Target, GatB/YqeY domain-containing protein from Breoghania sp., possibly one domain of a longer chain: MRTRLNAALAEAVENQDKRRAATLRLMLAAINDRADSIRTQGRDGLSTEEILEILHKMVQQREISAAEYENSGQIDLAQQERDEASIILEFLPKQLDEADTEAACQAVVDELGCKGLRDMGRTMAVLRERYEGQMDFTRASCVVKSLLH
Starting binder, a 74-residue minibinder: SPRAAAARRIVRPLLDAIEEYLRRVARRSPSGGFAETLMEESRDLQAALDSSEGPSPELIRRVRRLAEVVFARQ

A model of the two together, with the target as the first chain:
């Protein structure tokens, strides 16, 4: 991940794409800060899951700010927040919408032969393994619960 | 304009404080990429602030985003 981000940053700087370069710098800084913190705790390097969590938080922050700017009539600033979120999303796995999430949950339930709520833990473990960084697992748990009830 | 000058008086000390903090971090952890990466953004923002147009809402938003990352580290 960091190699991809550094290459993208070098390209954005070369192309004089200031918004993209600034967004990539903030992403790398957040990742590097977490990596430094983990190193002082005796771990070496971030997992893919930890990097994806950082980037999703950055997207969420921008989506919240975009809504706030819209509510105050600052449409240009709202669009800037959305543009930055779009840049961050380029480096995340494809996000499943509501329909795709429901289909994925149904597919896993069918594959595992799950019949009832006692199978909830098994179902969610498979969903997390396959769709980490692509799915809202709070919503997915609600969908699975309804399928298994 | 007087409003642009007032905004510059607020924004420049913040950017200066961010740069000073990043220099201290670089001295303590020279192999880390955090300070080096953000120093480039700080330089770009300082250059934008030095322009004849004064600080735009867009520049202020970018400074806020930088400060959020820097101070979240605390």
């Amino acid at each position: 991940m960091r190699t991809r981000l550094n290459a993208a940053l070098a390209e954005a700087v070369e192309n004089q794409d200031k918004r993209r370069a600034a967004t990539l710098r903030l992403m790398l800084a957040a990742i590097n800060d977490r990596a430094d913190s983990i190193r002082t705790q005796g771990r070496d390097g971030l997992s893919t899951e930890e990097i994806l969590e950082i980037l999703h938080k950055m997207v969420q922050q921008r989506e919240i700010s975009a809504a706030e700017y819209e509510n105050s009539g600052q449409i240009d600033l709202a669009q800037q927040e959305r543009d930055e979120a779009s840049i961050i999303l380029e480096f995340l796995p494809k996000q499943l919408d509501e329909a795709d999430t429901e289909a994925a949950c149904q597919a896993v339930v069918d594959e595992l032969g799950c019949k009832g709520l006692r199978d909830m833990g098994r179902t969610m473990a498979v969903l997390r393994e396959r769709y980490e960084g692509q799915m809202d697992f709070t919503r997915a748990s609600c969908v699975v619960k309804s399928l298994l009830h | 304009s007087p409003r642009a000058a007032a905004a510059r008086r607020i924004v420049r000390p913040l950017l200066d404080a961010i740069e000073e903090y990043l220099r201290r971090v670089a001295r303590r952890s020279p192999s880390g990429g955090f300070a080096e990466t953000l120093m480039e953004e700080s330089r770009d923002l300082q250059a934008a602030l030095d322009s004849s147009e004064g600080p735009s809402p867009e520049l202020i938003r970018r400074v806020r985003r930088l400060a959020e990352v820097v101070f979240a580290r605390q």

The site is a helical face of the target. One part of it offers small and greasy side chains, L26, A29 and A30, with R25 and D33 close by. Another offers Y69, L77 and Q80 beside two acids, E81 and E84. The binder meets this face with its helices 2 and 3, while its helix 1 makes no steady contact.

In the starting design, binder helix 2 places F34 and L38 against target A29, and T37 against target R25. Its acids E40, E41 and D44 all form salt bridges with that same R25. On binder helix 3, P57 rests on target L77, V69 on target L26, and R61 and R65 pair with target acids. R73, near the end of that helix, pairs with target D33.

Every structure here is a computer model, and every "better" or "worse" is a computed judgement of binding, not a laboratory result. The starting binder is the first working design.

F34Q is the first mutant, and it ranks worse. F34, on binder helix 2, lies against target A29 and D33 in the working design. With glutamine there, the model no longer settles on a dependable arrangement, so the new contacts can't be read. A likely reason is the loss of a greasy aromatic ring beside A29, since glutamine is polar and has no ring. F34 stays.

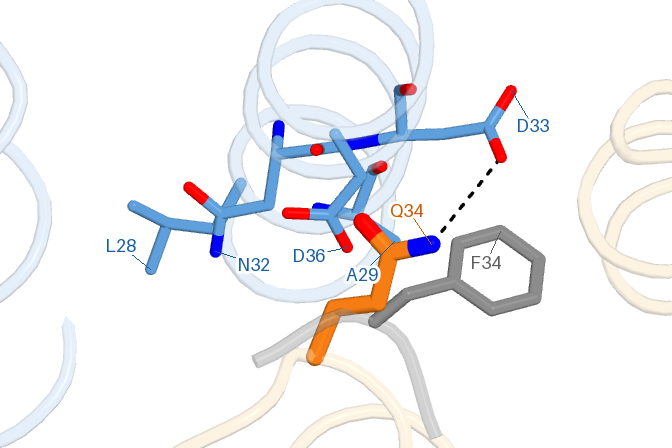
Binder F34Q near target A29 and D33, with the old side chain in gray, the new one in orange and the target's residues in blue. The close-ups each come from a single predicted structure, whose polar contacts are dashed; the text goes by what most predictions agree on, which may be fewer bonds.

The next mutant carries two swaps, G32A + R65K, and ranks level with the working design. G32 is in a binder loop and has no steady target contact, either as glycine or as alanine. R65, on helix 3, packs on target R62, hydrogen-bonds to target S65 and pairs with target E81. Lysine keeps the salt bridge to E81 but loses the packing and the hydrogen bond. The retained positive charge may be what matters most here, though two swaps together can't prove it. Neither is carried forward.

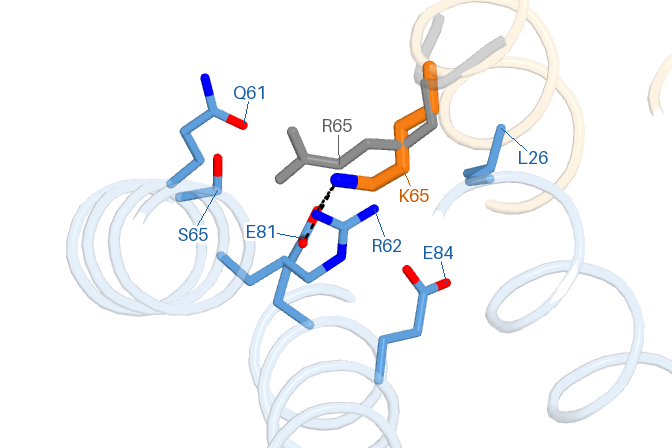
Binder R65K beside target R62, S65 and E81.

E40R + E41W changes two neighbors on binder helix 2, and the double mutant ranks worse. Both glutamates pair with target R25 beforehand, and E41 also packs on target A22. No trustworthy placement of the new side chains comes out of the model. Between them the swaps remove two negative charges facing R25 and add a positive one, which plausibly hurts. Which swap costs more can't be told from this pair. Both glutamates remain.

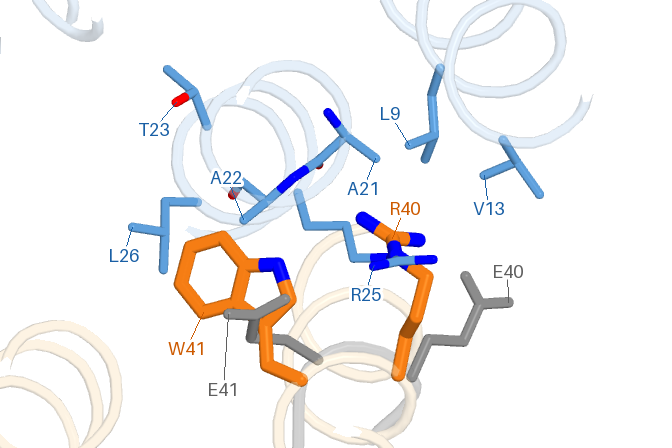
Binder E40R and E41W laid onto the earlier design's pose, near target A22 and R25.

P57W ranks worse. P57 sits on binder helix 3 and packs against target L77. Tryptophan is greasy too, so lost hydrophobicity is a poor explanation; its much greater bulk is a likelier one. The predicted complex is too uncertain to show where the ring would go. The working design keeps P57.

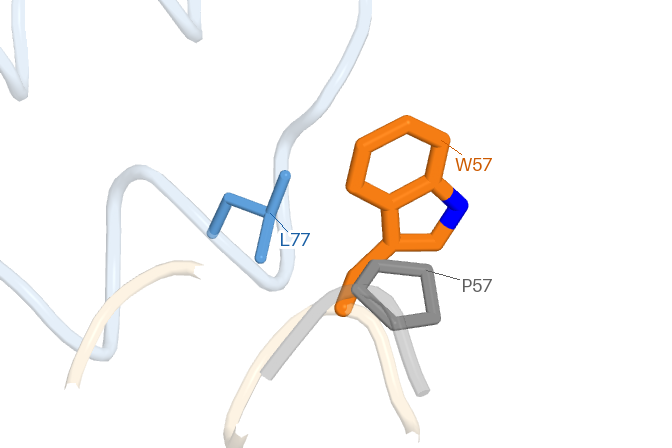
Binder P57W facing target L77.

E41D + R65G touches both contacting helices of the binder, and this mutant also ranks worse. Before the swaps, E41 pairs with target R25 and packs on target A22, while R65 pairs with target E81 and contacts R62 and S65. Aspartate keeps the negative charge on a shorter side chain. Glycine removes the whole arginine side chain, and its charge with it. That second loss looks the more serious on paper, but the swaps are not separated and the mutant's pose is unclear. Both original residues stay.

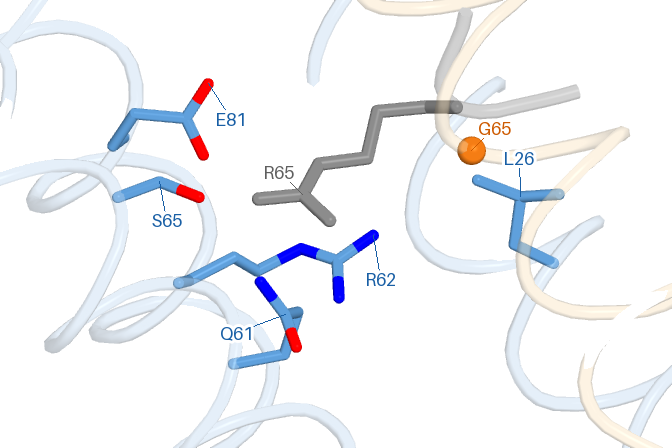
Binder R65G near target R62, S65 and E81.

L38W, on binder helix 2, ranks worse. L38 packs on target A29, a small residue on a close helical surface. Tryptophan stays hydrophobic but is far larger, so crowding is a reasonable guess. It remains a guess, because the model gives no reliable view of the new ring. L38 is retained.

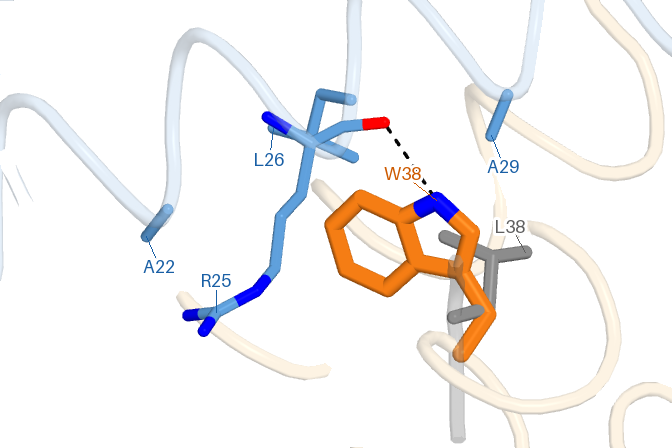
Binder L38W near target L26 and A29.

R64Y ranks worse as well. R64 is on binder helix 3, where it hydrogen-bonds to target Y69. Tyrosine can also form hydrogen bonds, but it lacks arginine's positive charge and reach, and either loss might matter. With no firm pose for the mutant, the contacts can't decide between them. R64 stays in the working design.

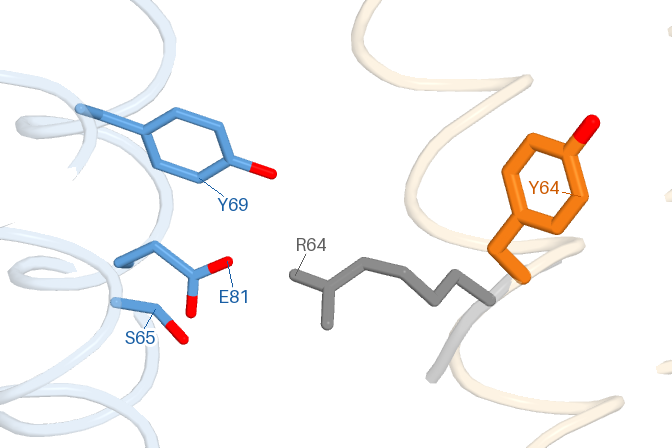
Binder R64Y near target S65 and Y69.

P13A ranks better. Residue 13 lies in binder helix 1 and has no steady contact with the target before or after the swap, so the interface doesn't explain the gain. Proline generally fits poorly inside a helix, while alanine suits one well; a steadier binder fold is therefore a possible cause. A13 is carried forward, and the working design is now the starting binder with P13A.

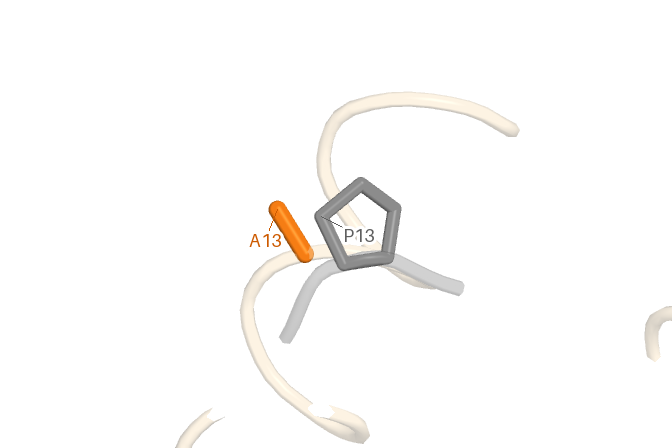
Binder P13A, with no target residue close enough to be drawn.

E41K, made on this new working design, ranks far worse. At this position on helix 2, glutamate pairs with target R25 and packs on target A22. Lysine reverses the charge, putting a positive group where R25 is already positive. Repulsion in place of attraction is the natural inference, although the mutant's own arrangement is not predicted with confidence. E41 stays.

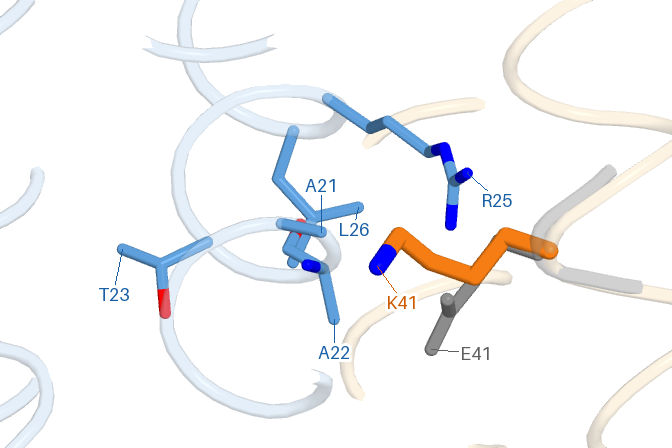
Binder E41K laid onto the earlier design's pose, near target A22 and R25.

R61P ranks worse, and here the new contacts can be read. R61, on binder helix 3, packs on target Y69, Q80 and E81, hydrogen-bonds to Q80, and pairs with both E81 and E84. Proline keeps none of this and packs on target L77 instead. Around it, binder P57 loses L77, E58 loses its packing on Q80, and R65 loses its hydrogen bond to S65. There are gains too: D44 pairs with target K18, R62 packs on A22, and R65 packs on L26. They don't make up the difference in the ranking, probably because an arginine's charge facing two acids is hard to replace. R61 is kept.

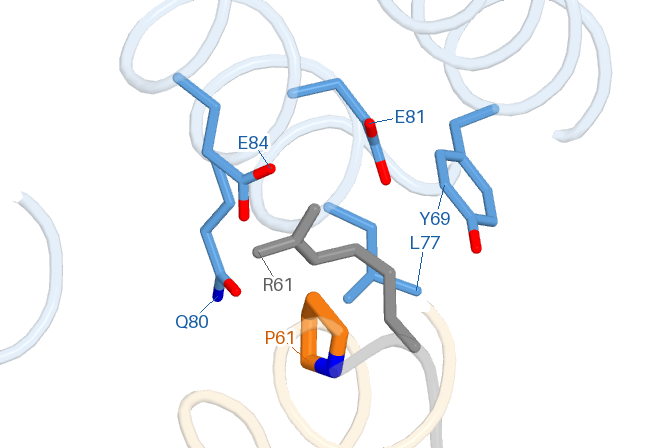
Binder R61P near target Y69, L77, Q80, E81 and E84.

E58N ranks better. In the working design, E58 on binder helix 3 packs on target L77 and Q80, but its negative charge lies close to another, target D76. Asparagine is uncharged and still packs on Q80. It gives up the contact with L77, and nearby R61 loses its hydrogen bond to Q80. Relief from the like charge plausibly outweighs these losses. N58 joins A13 in the working design.

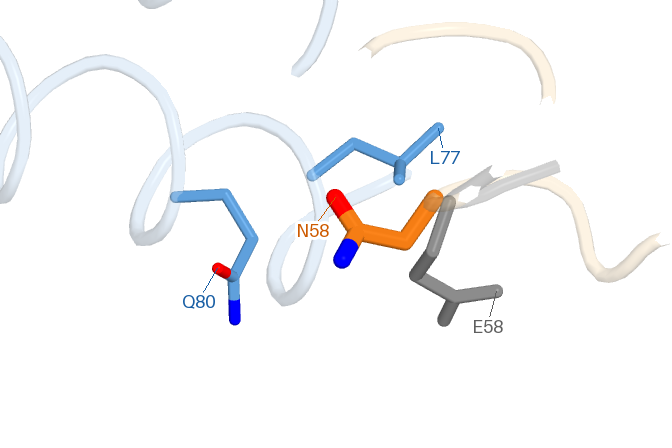
Binder E58N beside target L77 and Q80.

L38V ranks worse. The leucine on binder helix 2 packs on target A29; the shorter valine only grazes it. Elsewhere, the side chain of binder R65 gains a hydrogen bond to the backbone of target Q61, and V69 now packs on A29. Those additions don't rescue the mutant. The lost reach at residue 38 is the simplest explanation, and beside the earlier L38W it suggests that leucine's size suits this spot. L38 stays.

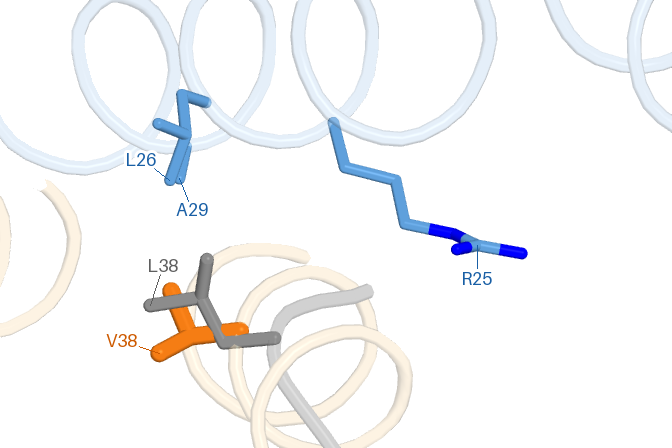
Binder L38V near target A29.

E41W, this time without any change at E40, ranks far worse. Glutamate's salt bridge to target R25 and its packing on A22 both vanish. The tryptophan packs on target A29 and D33 instead and hydrogen-bonds to D33, but the binder as a whole sits differently on the target. New contacts at one residue evidently don't pay for that shift. Losing the negative charge near R25 is a likely part of the cost, as with E41K. E41 is retained.

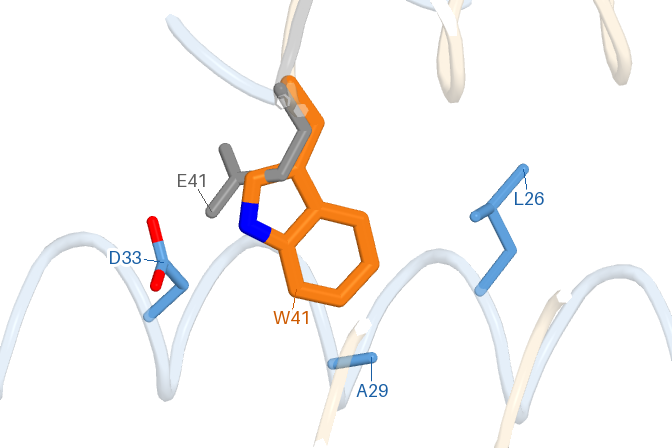
Binder E41W near target A29 and D33, with the old binder laid onto the new pose.

T37I + V69F puts one swap on each contacting helix of the binder, and the double mutant ranks better. T37 packs on target R25; isoleucine keeps that contact and adds target L28. V69 packs on target L26; phenylalanine keeps L26 and adds A29 and A30. Binder L38 also gains packing on R25, and R65 gains L26 while losing its hydrogen bond to S65. Both new side chains are larger and greasier, which probably suits this alanine- and leucine-rich patch. How the gain divides between them is unknown. I37 and F69 are both carried forward.

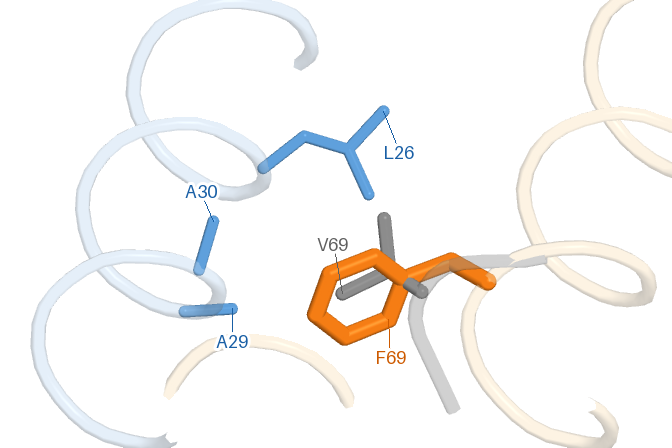
Binder V69F against target L26, A29 and A30.

R8K ranks level with the working design. Residue 8 is on binder helix 1, without a steady target contact as either arginine or lysine. The swap also preserves the positive charge, so little reason for a change is visible. R8 remains.

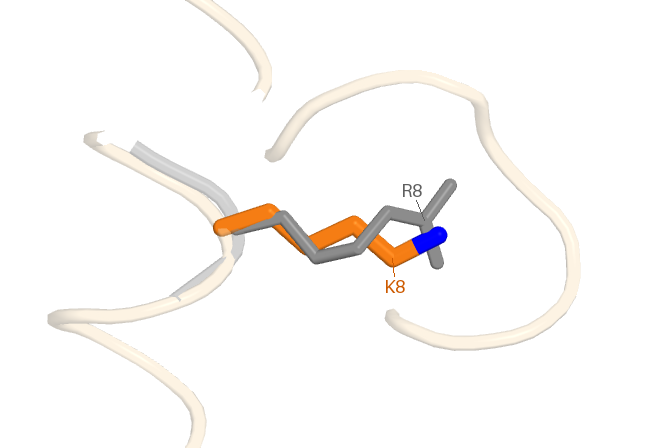
Binder R8K, with no target residue close enough to be drawn.

R73N, near the end of binder helix 3, also ranks level. Arginine packs on target D33 and forms a salt bridge with it; asparagine hardly reaches it and has no charge to pair. The model therefore treats this salt bridge as nearly dispensable, perhaps because other contacts hold the helix in place. R73 stays, though not because the swap did harm.

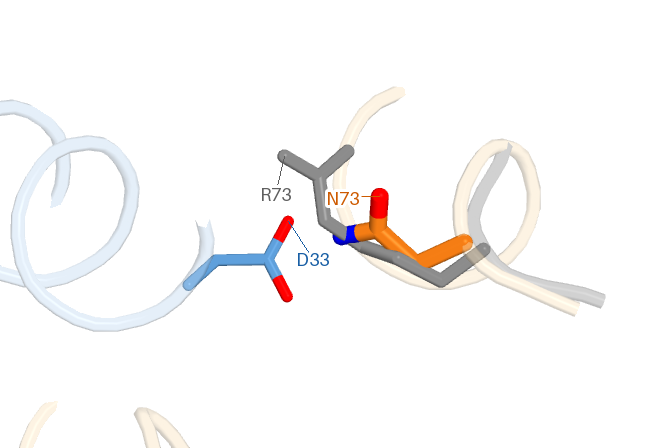
Binder R73N near target D33.

The best design overall is the starting binder with P13A + E58N + T37I + V69F, and it ranks far better than the start. Its predicted interface is confident.

Final binder: SPRAAAARRIVRALLDAIEEYLRRVARRSPSGGFAEILMEESRDLQAALDSSEGPSPNLIRRVRRLAEFVFARQ

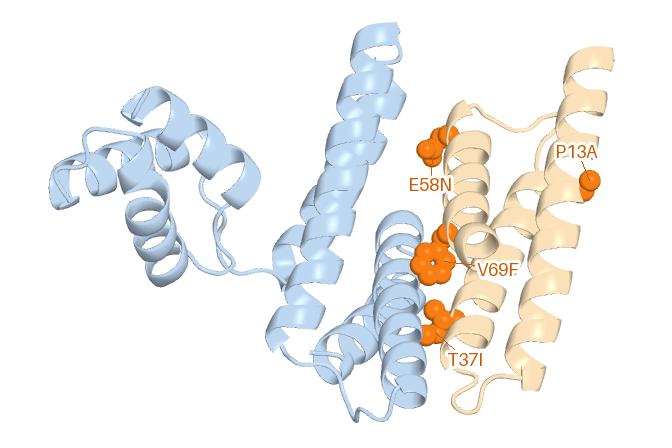
The whole final complex, with the target in pale blue, the binder in pale orange, and the side chains that differ from the start as orange spheres.

Taken together, the predictions favor a binder that matches this target in three zones. Around target L26, L28, A29 and A30, they favor hydrophobic side chains of fitting size. Leucine at 38 ranks above both the larger tryptophan and the shorter valine, and phenylalanine at 34 ranks above polar glutamine. Isoleucine at 37 and phenylalanine at 69 are favored as a pair, with their separate shares unresolved.

Around target R25, negative charge is favored. E40, E41 and D44 all pair with it in the final model, and D44 also reaches K18. Position 41 is the best tested: lysine and tryptophan there each rank far worse alone. Aspartate was seen only alongside R65G, so its own effect stays open, as does that of arginine at 40.

Along target E81 and E84, positive charge is favored. R61 pairs with both, and proline is a poor substitute. R65 pairs with both as well; lysine seems tolerated there, while glycine is doubtful, each judged only in company with another swap. Near target D76, a neutral residue at 58 is preferred to an acid. At 57, proline against L77 is preferred to bulky tryptophan.

Some lessons are weaker. R64 ranks above tyrosine, but it has no listed contact in the final model, so its role is unclear. R73 pairs with target D33, yet asparagine does about as well. The P13A gain is a reminder that residues away from the target can matter too, even when no contact says why. The things to avoid are a positive charge facing R25, an acid beside D76, and oversized side chains at 38 and 57.